# Ranking nanobody variants against a bacterial antitoxin

A phenylalanine projects from a helix of the target, a bacterial antitoxin, and meets all three binding loops of the starting nanobody. Nearby lie a hydrophobic patch and several positively charged side chains.

Target sequence: MRDNELILEILHQIQESAQKVIQRFQIISKPNDFTDTSNGVEKMDAICMMLIVIGESLKKLDKLTDNDLLSKYPDIDWKKAKGMRDIITHHYADINADTVFFTCKRKIPDLLVTIQKIINDLKV

Starting nanobody: EVQLVESGGGLVQPGRSLTLSCAASGFTVSSYFMGWYRQAPGKQRELVAAIAGELTLYADSVKGRFTISRDNAKNSIYLQMNSLRPEDTALYYCAAGDELGFMLYWGQGTQVTVSS

Predicted structure:
Amino acid sequence: MRDNELILEILHQIQESAQKVIQRFQIISKPNDFTDTSNGVEKMDAICMMLIVIGESLKKLDKLTDNDLLSKYPDIDWKKAKGMRDIITHHYADINADTVFFTCKRKIPDLLVTIQKIINDLKV
Amino acid sequence: EVQLVESGGGLVQPGRSLTLSCAASGFTVSSYFMGWYRQAPGKQRELVAAIAGELTLYADSVKGRFTISRDNAKNSIYLQMNSLRPEDTALYYCAAGDELGFMLYWGQGTQVTVSS
Repeated sequence: MRDNELILEILHQIQESAQKVIQRFQIISKPNDFTDTSNGVEKMDAICMMLIVIGESLKKLDKLTDNDLLSKYPDIDWKKAKGMRDIITHHYADINADTVFFTCKRKIPDLLVTIQKIINDLKV
Repeated sequence: EVQLVESGGGLVQPGRSLTLSCAASGFTVSSYFMGWYRQAPGKQRELVAAIAGELTLYADSVKGRFTISRDNAKNSIYLQMNSLRPEDTALYYCAAGDELGFMLYWGQGTQVTVSS
């Protein structure tokens, strides 16, 4: 089905973006690493861009699936994950590096695992 | 409505211990990033200790002396401060953050003064 192919395409985009967050985060060992050097600031900016892409892609996925796909995987707070785009784009100067650190450390890996599970479930 | 209420600050002699408490309402502390920050006069506010899920994190200047903990039944976090030094003198803030929401909520702060 055309919708299933488009759904998988969006899921793969989210997977790739989450993987890029994890990759950029590899050299960040504590929150101050984001703010104390220009290289860390560049990593934080790049990570925030990928978080925006993830949030936007999740909104597209919900719209395409009439909110009937992500809701089947309740371990992730999809409302908050979709909201990342709006928070980052409207409040970027107020984004706290500590919360970005813990999002990358704890929440993005869980998101990636769940996205991979959804992809696998749809290929059957 | 998110509320954070700190307590336990005071005047103590160097080398002594103090326990700070932060009672939270409007959210569950186990579901949030929780942190202790401090601000000495003329200095920027800095993260002292944080807890999120099973992960704890400490500033280098307090590692080995301070311990953050969480009590889910009381919906509270604590900071055990041992071997206090004059440079630990600061206004200490409890903070909470929704990790996917990127906002920090702040308490009003509790003063810790370490002096002879």

Every structure and outcome here is computed, so statements about binding describe a predicted interface that no experiment has tested. Residues are numbered sequentially along each chain, not by an antibody scheme. All changes are in the binder, and each candidate is built on the best design so far.

## p.Ala50Pro/p.Phe102Tyr

True or false: compared with the starting design, p.Ala50Pro/p.Phe102Tyr alters binding very little.

Prediction: False; modelled binding deteriorates sharply. Before the change, binder Ala50 in CDR2 rests against the projecting target Phe102. The binder's own Phe102, in CDR3, nestles in a largely hydrophobic patch of target Leu51, Met84, Ile87, Ile88, Ile95, Thr99, Val100 and Thr103. The candidate cannot be placed reliably on the target. Tyrosine may bury an unpaired hydroxyl, or proline may distort CDR2.

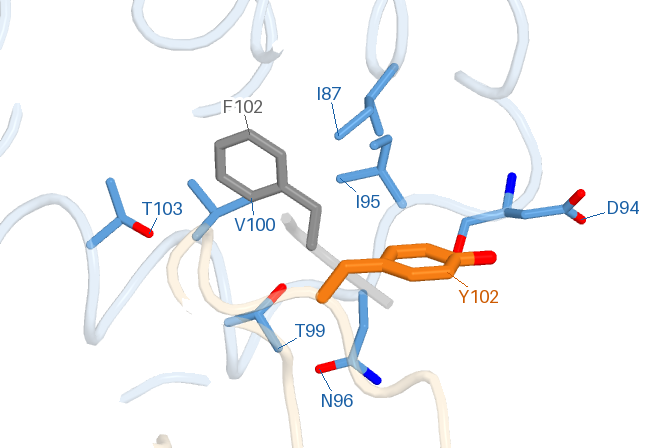
Binder p.Phe102Tyr is laid onto the earlier pose, with the old side chain gray, the new one orange and target residues, including Ile87, Ile95 and Val100, blue. Each close-up shows one of several predicted models, with close polar atoms joined by dashes; the description keeps to bonds found in a majority of the models.

## p.Leu55Val/p.Phe102Arg

How would binding shift if the binder took on p.Leu55Val/p.Phe102Arg?

Prediction: It would likely weaken greatly. Binder Leu55 in CDR2 originally lies against target Phe102 and Lys105, and valine has a shorter reach. Arginine at binder position 102 brings a charge to the hydrophobic patch. Either could be costly, and no dependable complex emerges to show which.

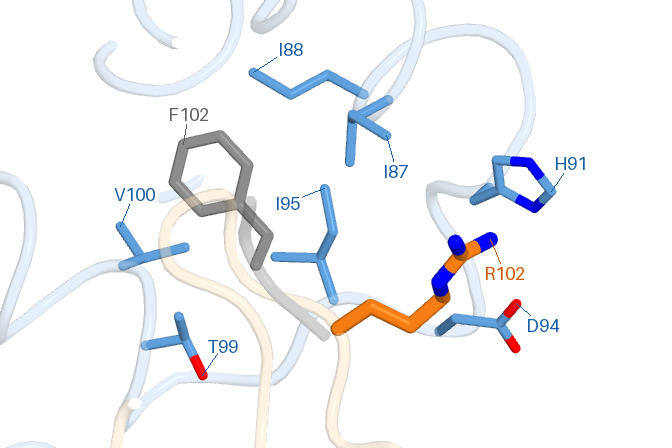
Binder p.Phe102Arg is shown with target residues including Ile87, Ile88, His91 and Asp94.

## p.Leu100Phe/p.Leu104Asp

With p.Leu100Phe/p.Leu104Asp, is binding tightened or loosened?

Prediction: Loosened considerably, to judge by the model. In the starting CDR3, Leu100 touches target Lys80, Met84 and Lys107, while binder Leu104 meets target Asn96 and Thr99. The new contacts are uncertain. Aspartate may be expensive to strip of water where leucine sat, but this pair alone cannot assign the loss to either change.

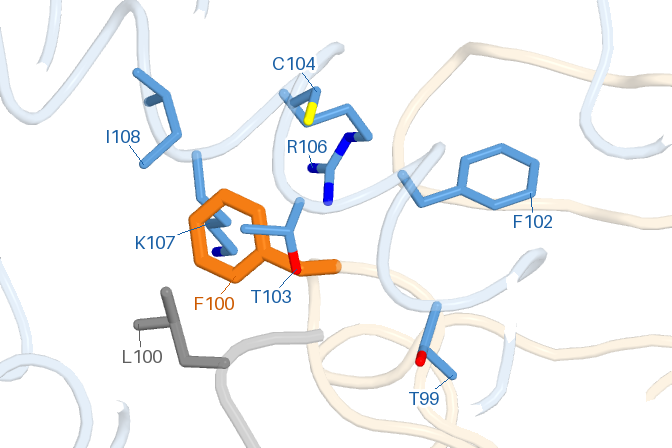
Binder p.Leu100Phe is overlaid on the earlier pose, with target Phe102, Thr103 and Lys107 among the residues drawn.

## p.Glu99Phe

Is the p.Glu99Phe version a better binder than the best design so far?

Prediction: No, it is expected to be a much poorer one. Binder Glu99 in CDR3 forms salt bridges with target Arg106 and Lys107, makes a hydrogen bond involving backbone with target Thr103, and leans on target Phe102. With phenylalanine, no convincing bound arrangement appears. Since this change stands alone, it suggests that the basic edge of the site needs an acidic partner.

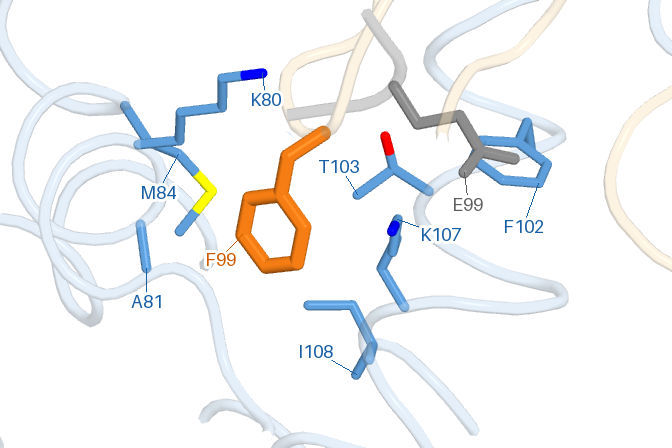
Binder p.Glu99Phe appears with target residues including Lys80, Met84, Thr103 and Lys107.

## p.Asp98Pro/p.Glu99Gln

True or false: p.Asp98Pro/p.Glu99Gln leaves binding much as it is in the best design so far.

Prediction: False; computed binding falls steeply. Binder Asp98 normally forms a salt bridge with target Lys80, so this candidate removes two neighboring charges that pair CDR3 with the target. Its position on the target is unresolved. Glutamine keeps roughly the shape of glutamate but cannot form a salt bridge, and proline may also bend the loop.

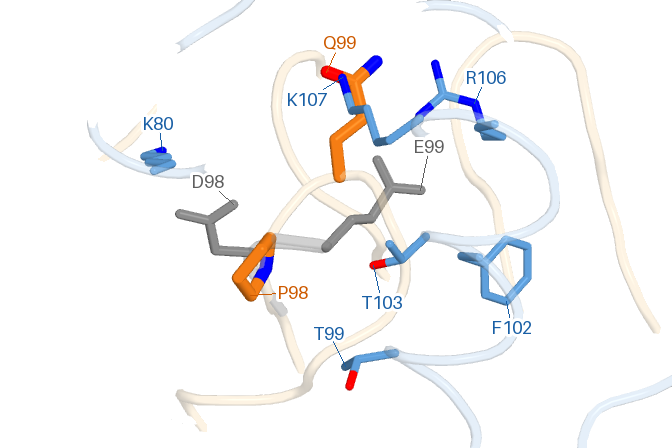
Binder p.Asp98Pro/p.Glu99Gln is laid onto the earlier pose beside target Lys80, Arg106 and Lys107.

## p.Phe102Glu

How would binding respond to p.Phe102Glu?

Prediction: It would likely weaken a great deal. The binder gives up the ring that sits among target Met84, Ile87, Ile88 and Ile95, and no trustworthy fit is found. A carboxylate probably both underfills this patch and resists burial in it.

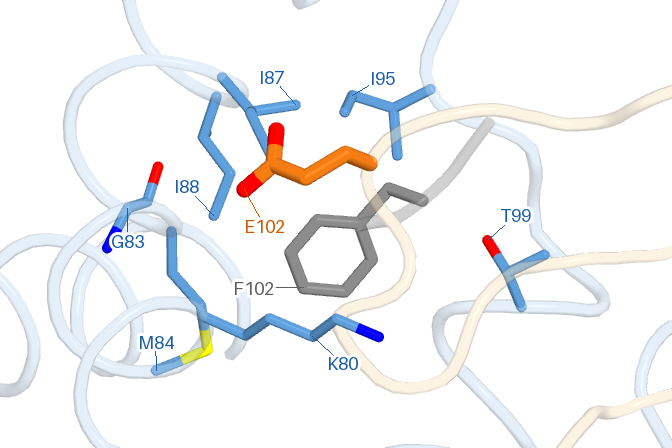
Binder p.Phe102Glu is superimposed on the earlier pose among target Met84, Ile87, Ile88 and Ile95.

## p.Leu104Val

Does p.Leu104Val tighten or loosen binding?

Prediction: It loosens modelled binding markedly. Binder Leu104 lies against target Asn96 and Thr99, whereas the valine version has no well-defined placement. Both residues are hydrophobic, so leucine's reach or valine's branching near the backbone may matter. The old contacts alone do not explain so large a loss.

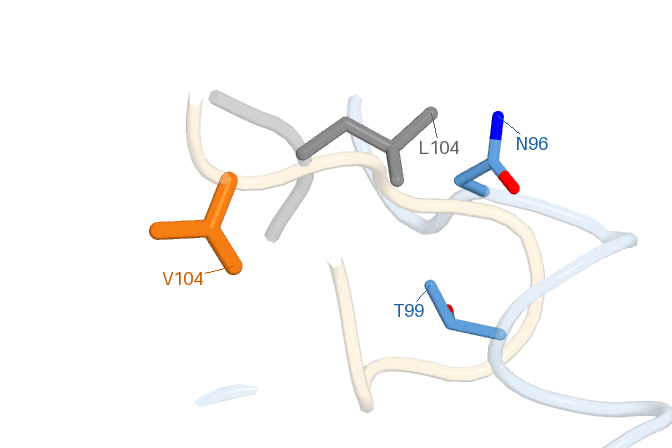
Binder p.Leu104Val is laid onto the earlier pose next to target Asn96 and Thr99.

## p.Phe33Asn/p.Glu99Leu

Does p.Phe33Asn/p.Glu99Leu make a better binder than the best design so far?

Prediction: No, its predicted binding is far poorer. Binder Phe33 in CDR1 covers target Asp98 and Phe102, and asparagine offers much less nonpolar surface. Leucine at binder position 99 cannot pair with the charges of target Arg106 and Lys107. Both losses are plausible causes, though the resulting complex is too uncertain to inspect.

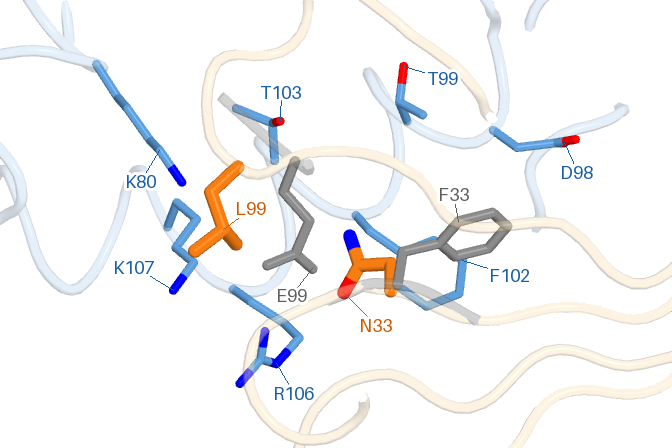
Binder p.Phe33Asn/p.Glu99Leu is overlaid on the earlier pose near target Asp98, Phe102, Arg106 and Lys107.

## p.Gly97His/p.Phe102Asn

True or false: p.Gly97His/p.Phe102Asn makes little difference to binding.

Prediction: False; binding is expected to deteriorate badly. Binder Gly97 in CDR3 only grazes target Thr99, and histidine may crowd that spot. Asparagine is small and polar for the patch that binder Phe102 fills. No clear binding geometry results, and the starting design remains the best design so far.

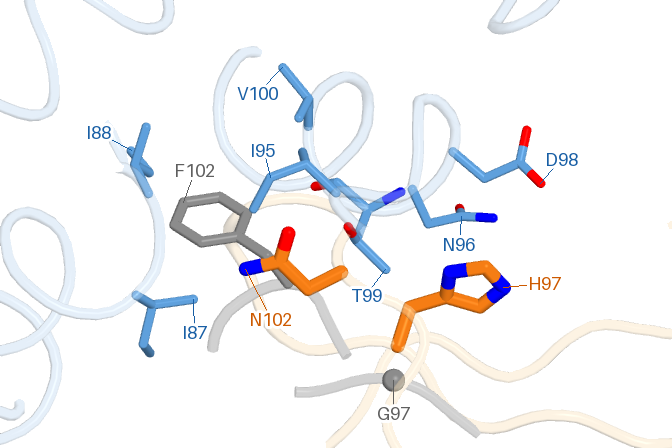
Binder p.Gly97His/p.Phe102Asn is set onto the earlier pose with target Ile87, Ile95, Thr99 and Val100.

## p.Leu57Gln/p.Leu100Phe

How would binding shift with p.Leu57Gln/p.Leu100Phe?

Prediction: It would probably strengthen. Binder Phe100 keeps leucine's contacts with target Lys80, Met84 and Lys107 and adds target Ala81 and Thr103. In CDR2, Leu57 touches target Pro31, Phe101 and Phe102, while its glutamine replacement lies against target Lys30 and Pro31.

Elsewhere, binder Leu47 gains contact with target Asp98, and binder Met103 with target Asp94. Packing is lost between binder Ala52 and target Arg106, and between binder Glu99 and target Phe102.

The larger ring may fill its space better, and glutamine may suit the polar rim, but neither change is tested alone. Because Phe100 is accommodated here, p.Leu104Asp becomes the likelier cause of the loss in their earlier pairing. Both p.Leu57Gln and p.Leu100Phe are carried forward.

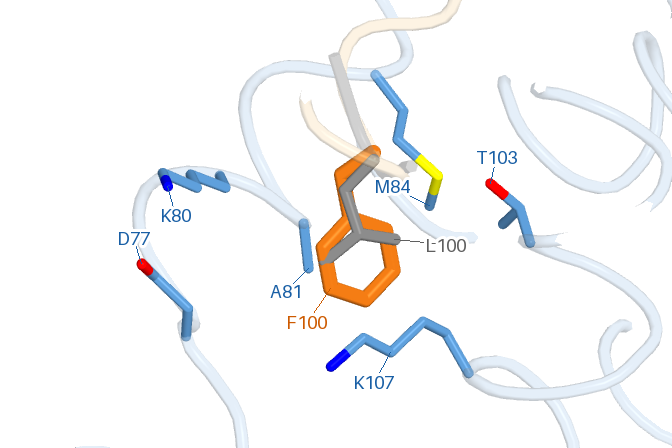
Binder p.Leu100Phe is shown with target Lys80, Ala81, Met84, Thr103 and Lys107.

## p.Glu99Arg/p.Met103Arg

With p.Glu99Arg/p.Met103Arg, is binding tighter or looser?

Prediction: Much looser in the model. Binder Glu99 pairs with target Arg106 and Lys107, which would probably repel an arginine. Binder Met103 in CDR3 rests on target His91 and Asp94. Arginine there could in principle pair with the aspartate, but the candidate adopts no reliable orientation in which to judge that. Neither change is kept.

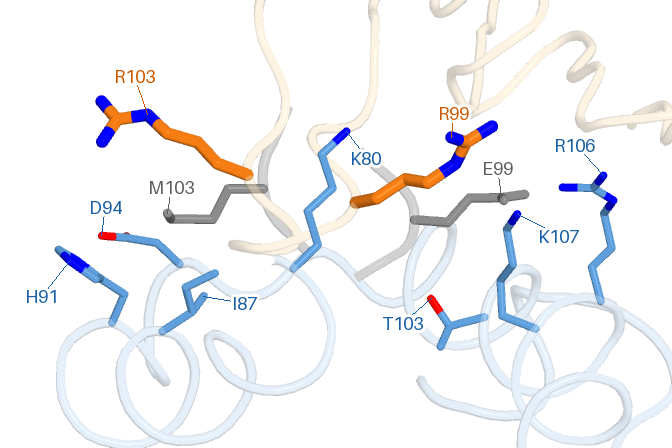
Binder p.Glu99Arg/p.Met103Arg is laid onto the earlier pose near target His91, Asp94, Arg106 and Lys107.

## p.Glu99Ala/p.Met103His

Is the p.Glu99Ala/p.Met103His version a better binder than the best design so far?

Prediction: No, it is computed to be far poorer. Binder Ala99 touches target Phe102 and Lys107 but lacks glutamate's salt bridges and its hydrogen bond to target Thr103. Binder His103 leaves target His91 and Asp94 and merely brushes target Thr99. Binder Phe33, Leu47 and Ala50 also lose contact with target Thr99, Asp98 and Phe102, respectively, suggesting that the disturbance spreads beyond CDR3.

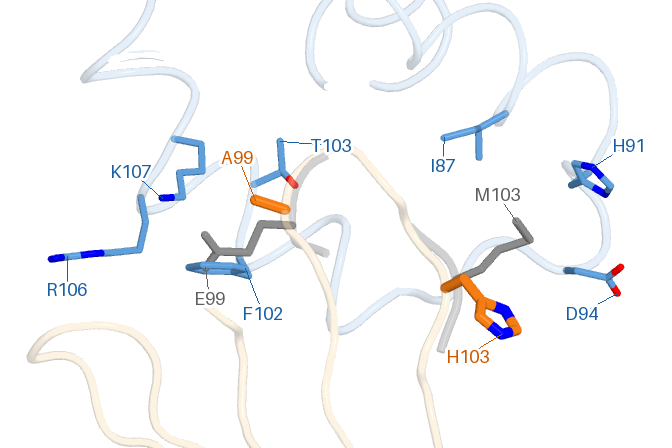
Binder p.Glu99Ala/p.Met103His appears with target His91, Asp94, Phe102, Arg106 and Lys107.

## p.Phe33Asn/p.Leu55His

True or false: compared with the best design so far, p.Phe33Asn/p.Leu55His hardly affects binding.

Prediction: False; predicted binding drops heavily. Binder Phe33 contacts target Asp98, Thr99 and Phe102, and binder Leu55 contacts target Phe102, Lys105 and Arg106. More polar replacements may strip the hydrophobic cover from the target's projecting ring, although no credible complex is available to confirm this.

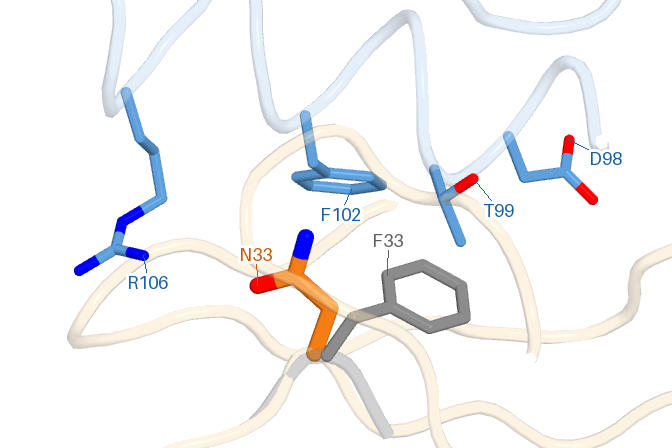
Binder p.Phe33Asn is overlaid on the earlier pose with target Asp98, Thr99, Phe102 and Arg106.

## p.Gly101Ser/p.Met103Leu

How would binding shift if the binder took on p.Gly101Ser/p.Met103Leu?

Prediction: It would probably strengthen. Binder Leu103 retains methionine's contacts with target His91 and Asp94 and also reaches target Ile87 and Ile95. Binder Ser101, like the glycine before it, only skims target Ile87. The gain comes despite a lost salt bridge between binder Asp60 and target Lys30. The contacts suggest that branched leucine fits the edge of the hydrophobic patch better, but serine could also help by shaping the loop. Both changes are carried forward.

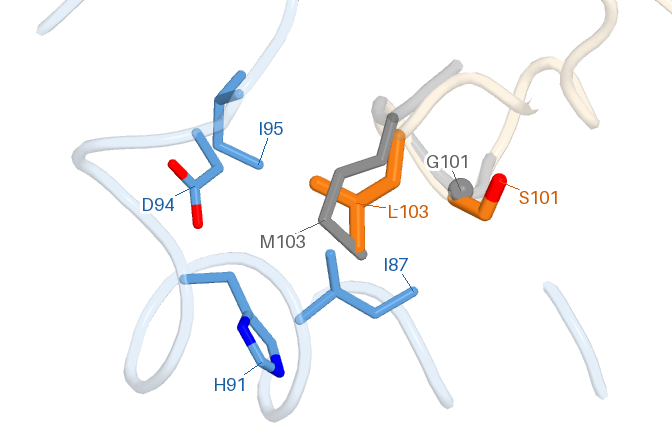
Binder p.Gly101Ser/p.Met103Leu is shown with target Ile87, His91, Asp94 and Ile95.

## p.Glu99Tyr/p.Phe100Ser

Is binding tightened or loosened by p.Glu99Tyr/p.Phe100Ser?

Prediction: Greatly loosened, as modelled. Binder Tyr99 still touches target Lys107 but forms no salt bridges. Binder Ser100 keeps only target Lys80, surrendering the ring's contacts with target Ala81, Met84, Thr103 and Lys107. Binder Leu103 also slips away from target Ile95. Lost charge pairing and lost packing may both contribute, and the candidate is set aside.

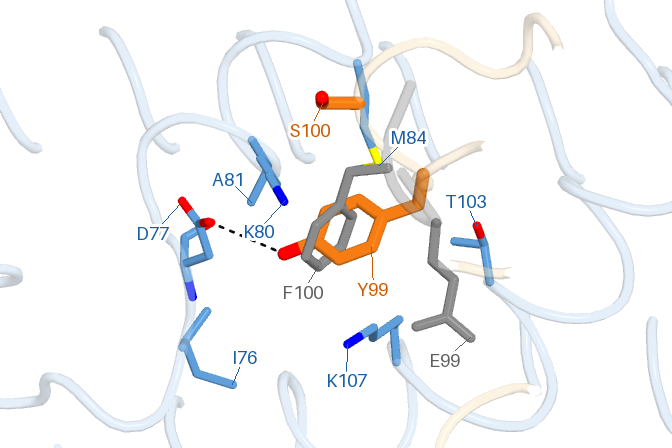
Binder p.Glu99Tyr/p.Phe100Ser appears with target Lys80, Ala81, Met84, Thr103 and Lys107.

## p.Gly97Ala

Does p.Gly97Ala give a better binder than the best design so far?

Prediction: Yes, it is expected to bind better. Binder Gly97 has no consistent target contact at this stage, and alanine makes only a glancing one with target Thr99. That threonine meanwhile loses its backbone hydrogen bond with binder Phe102 and its packing against binder Leu104. The contacts do not explain the gain; alanine may steady CDR3 by restricting its backbone. The change is kept.

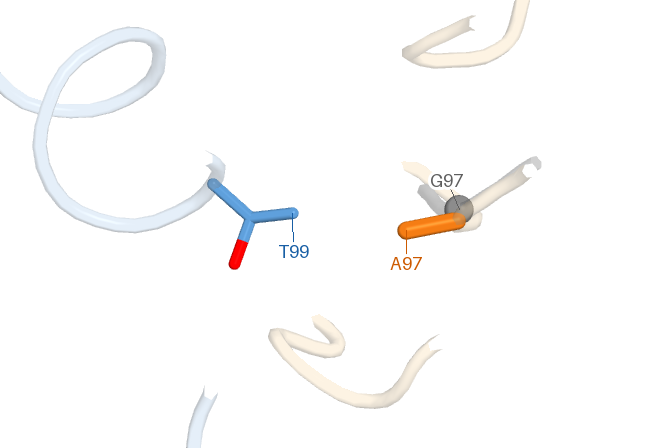
Binder p.Gly97Ala is shown beside target Thr99.

## What this target wants from a binder

The best design overall carries p.Leu57Gln/p.Gly97Ala/p.Leu100Phe/p.Gly101Ser/p.Met103Leu. Its interface is modelled with confidence, and its predicted binding is far better than that of the start.

Final sequence: EVQLVESGGGLVQPGRSLTLSCAASGFTVSSYFMGWYRQAPGKQRELVAAIAGELTQYADSVKGRFTISRDNAKNSIYLQMNSLRPEDTALYYCAAADEFSFLLYWGQGTQVTVSS

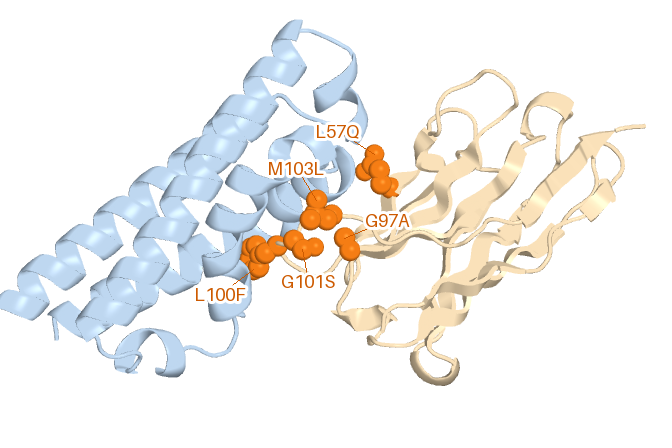
The whole final complex shows the target in pale blue and the binder in pale orange, with side chains that differ from the start as orange spheres.

The predictions favor a hydrophobic CDR3 with an acidic flank. Binder Phe102 fills the patch around target Met84, Ile88 and Ile95, with Leu104 against target Asn96. Binder Phe100 and Leu103 extend this packing, although each improves the design only in combination with another change. Binder Asp98 and Glu99 pair with target Lys80 and Lys107 in the final model, and alanine is preferred to glycine at binder position 97.

Outside CDR3, the favored design surrounds target Phe102 with binder Phe33, Ala50, Ala52 and Leu55, with polar Gln57 alongside. In the framework, Tyr37 hydrogen-bonds to target Asp98, and binder Asp60 again pairs with target Lys30.

The predictions argue most directly against replacing binder Glu99, putting a charged or polar side chain at binder position 102, or shortening binder Leu104 to valine. Proline at binder position 50 or 98, asparagine at 33, serine at 100 and replacements of Leu55 also appear only in poor candidates, but always alongside another change, so that evidence is weaker.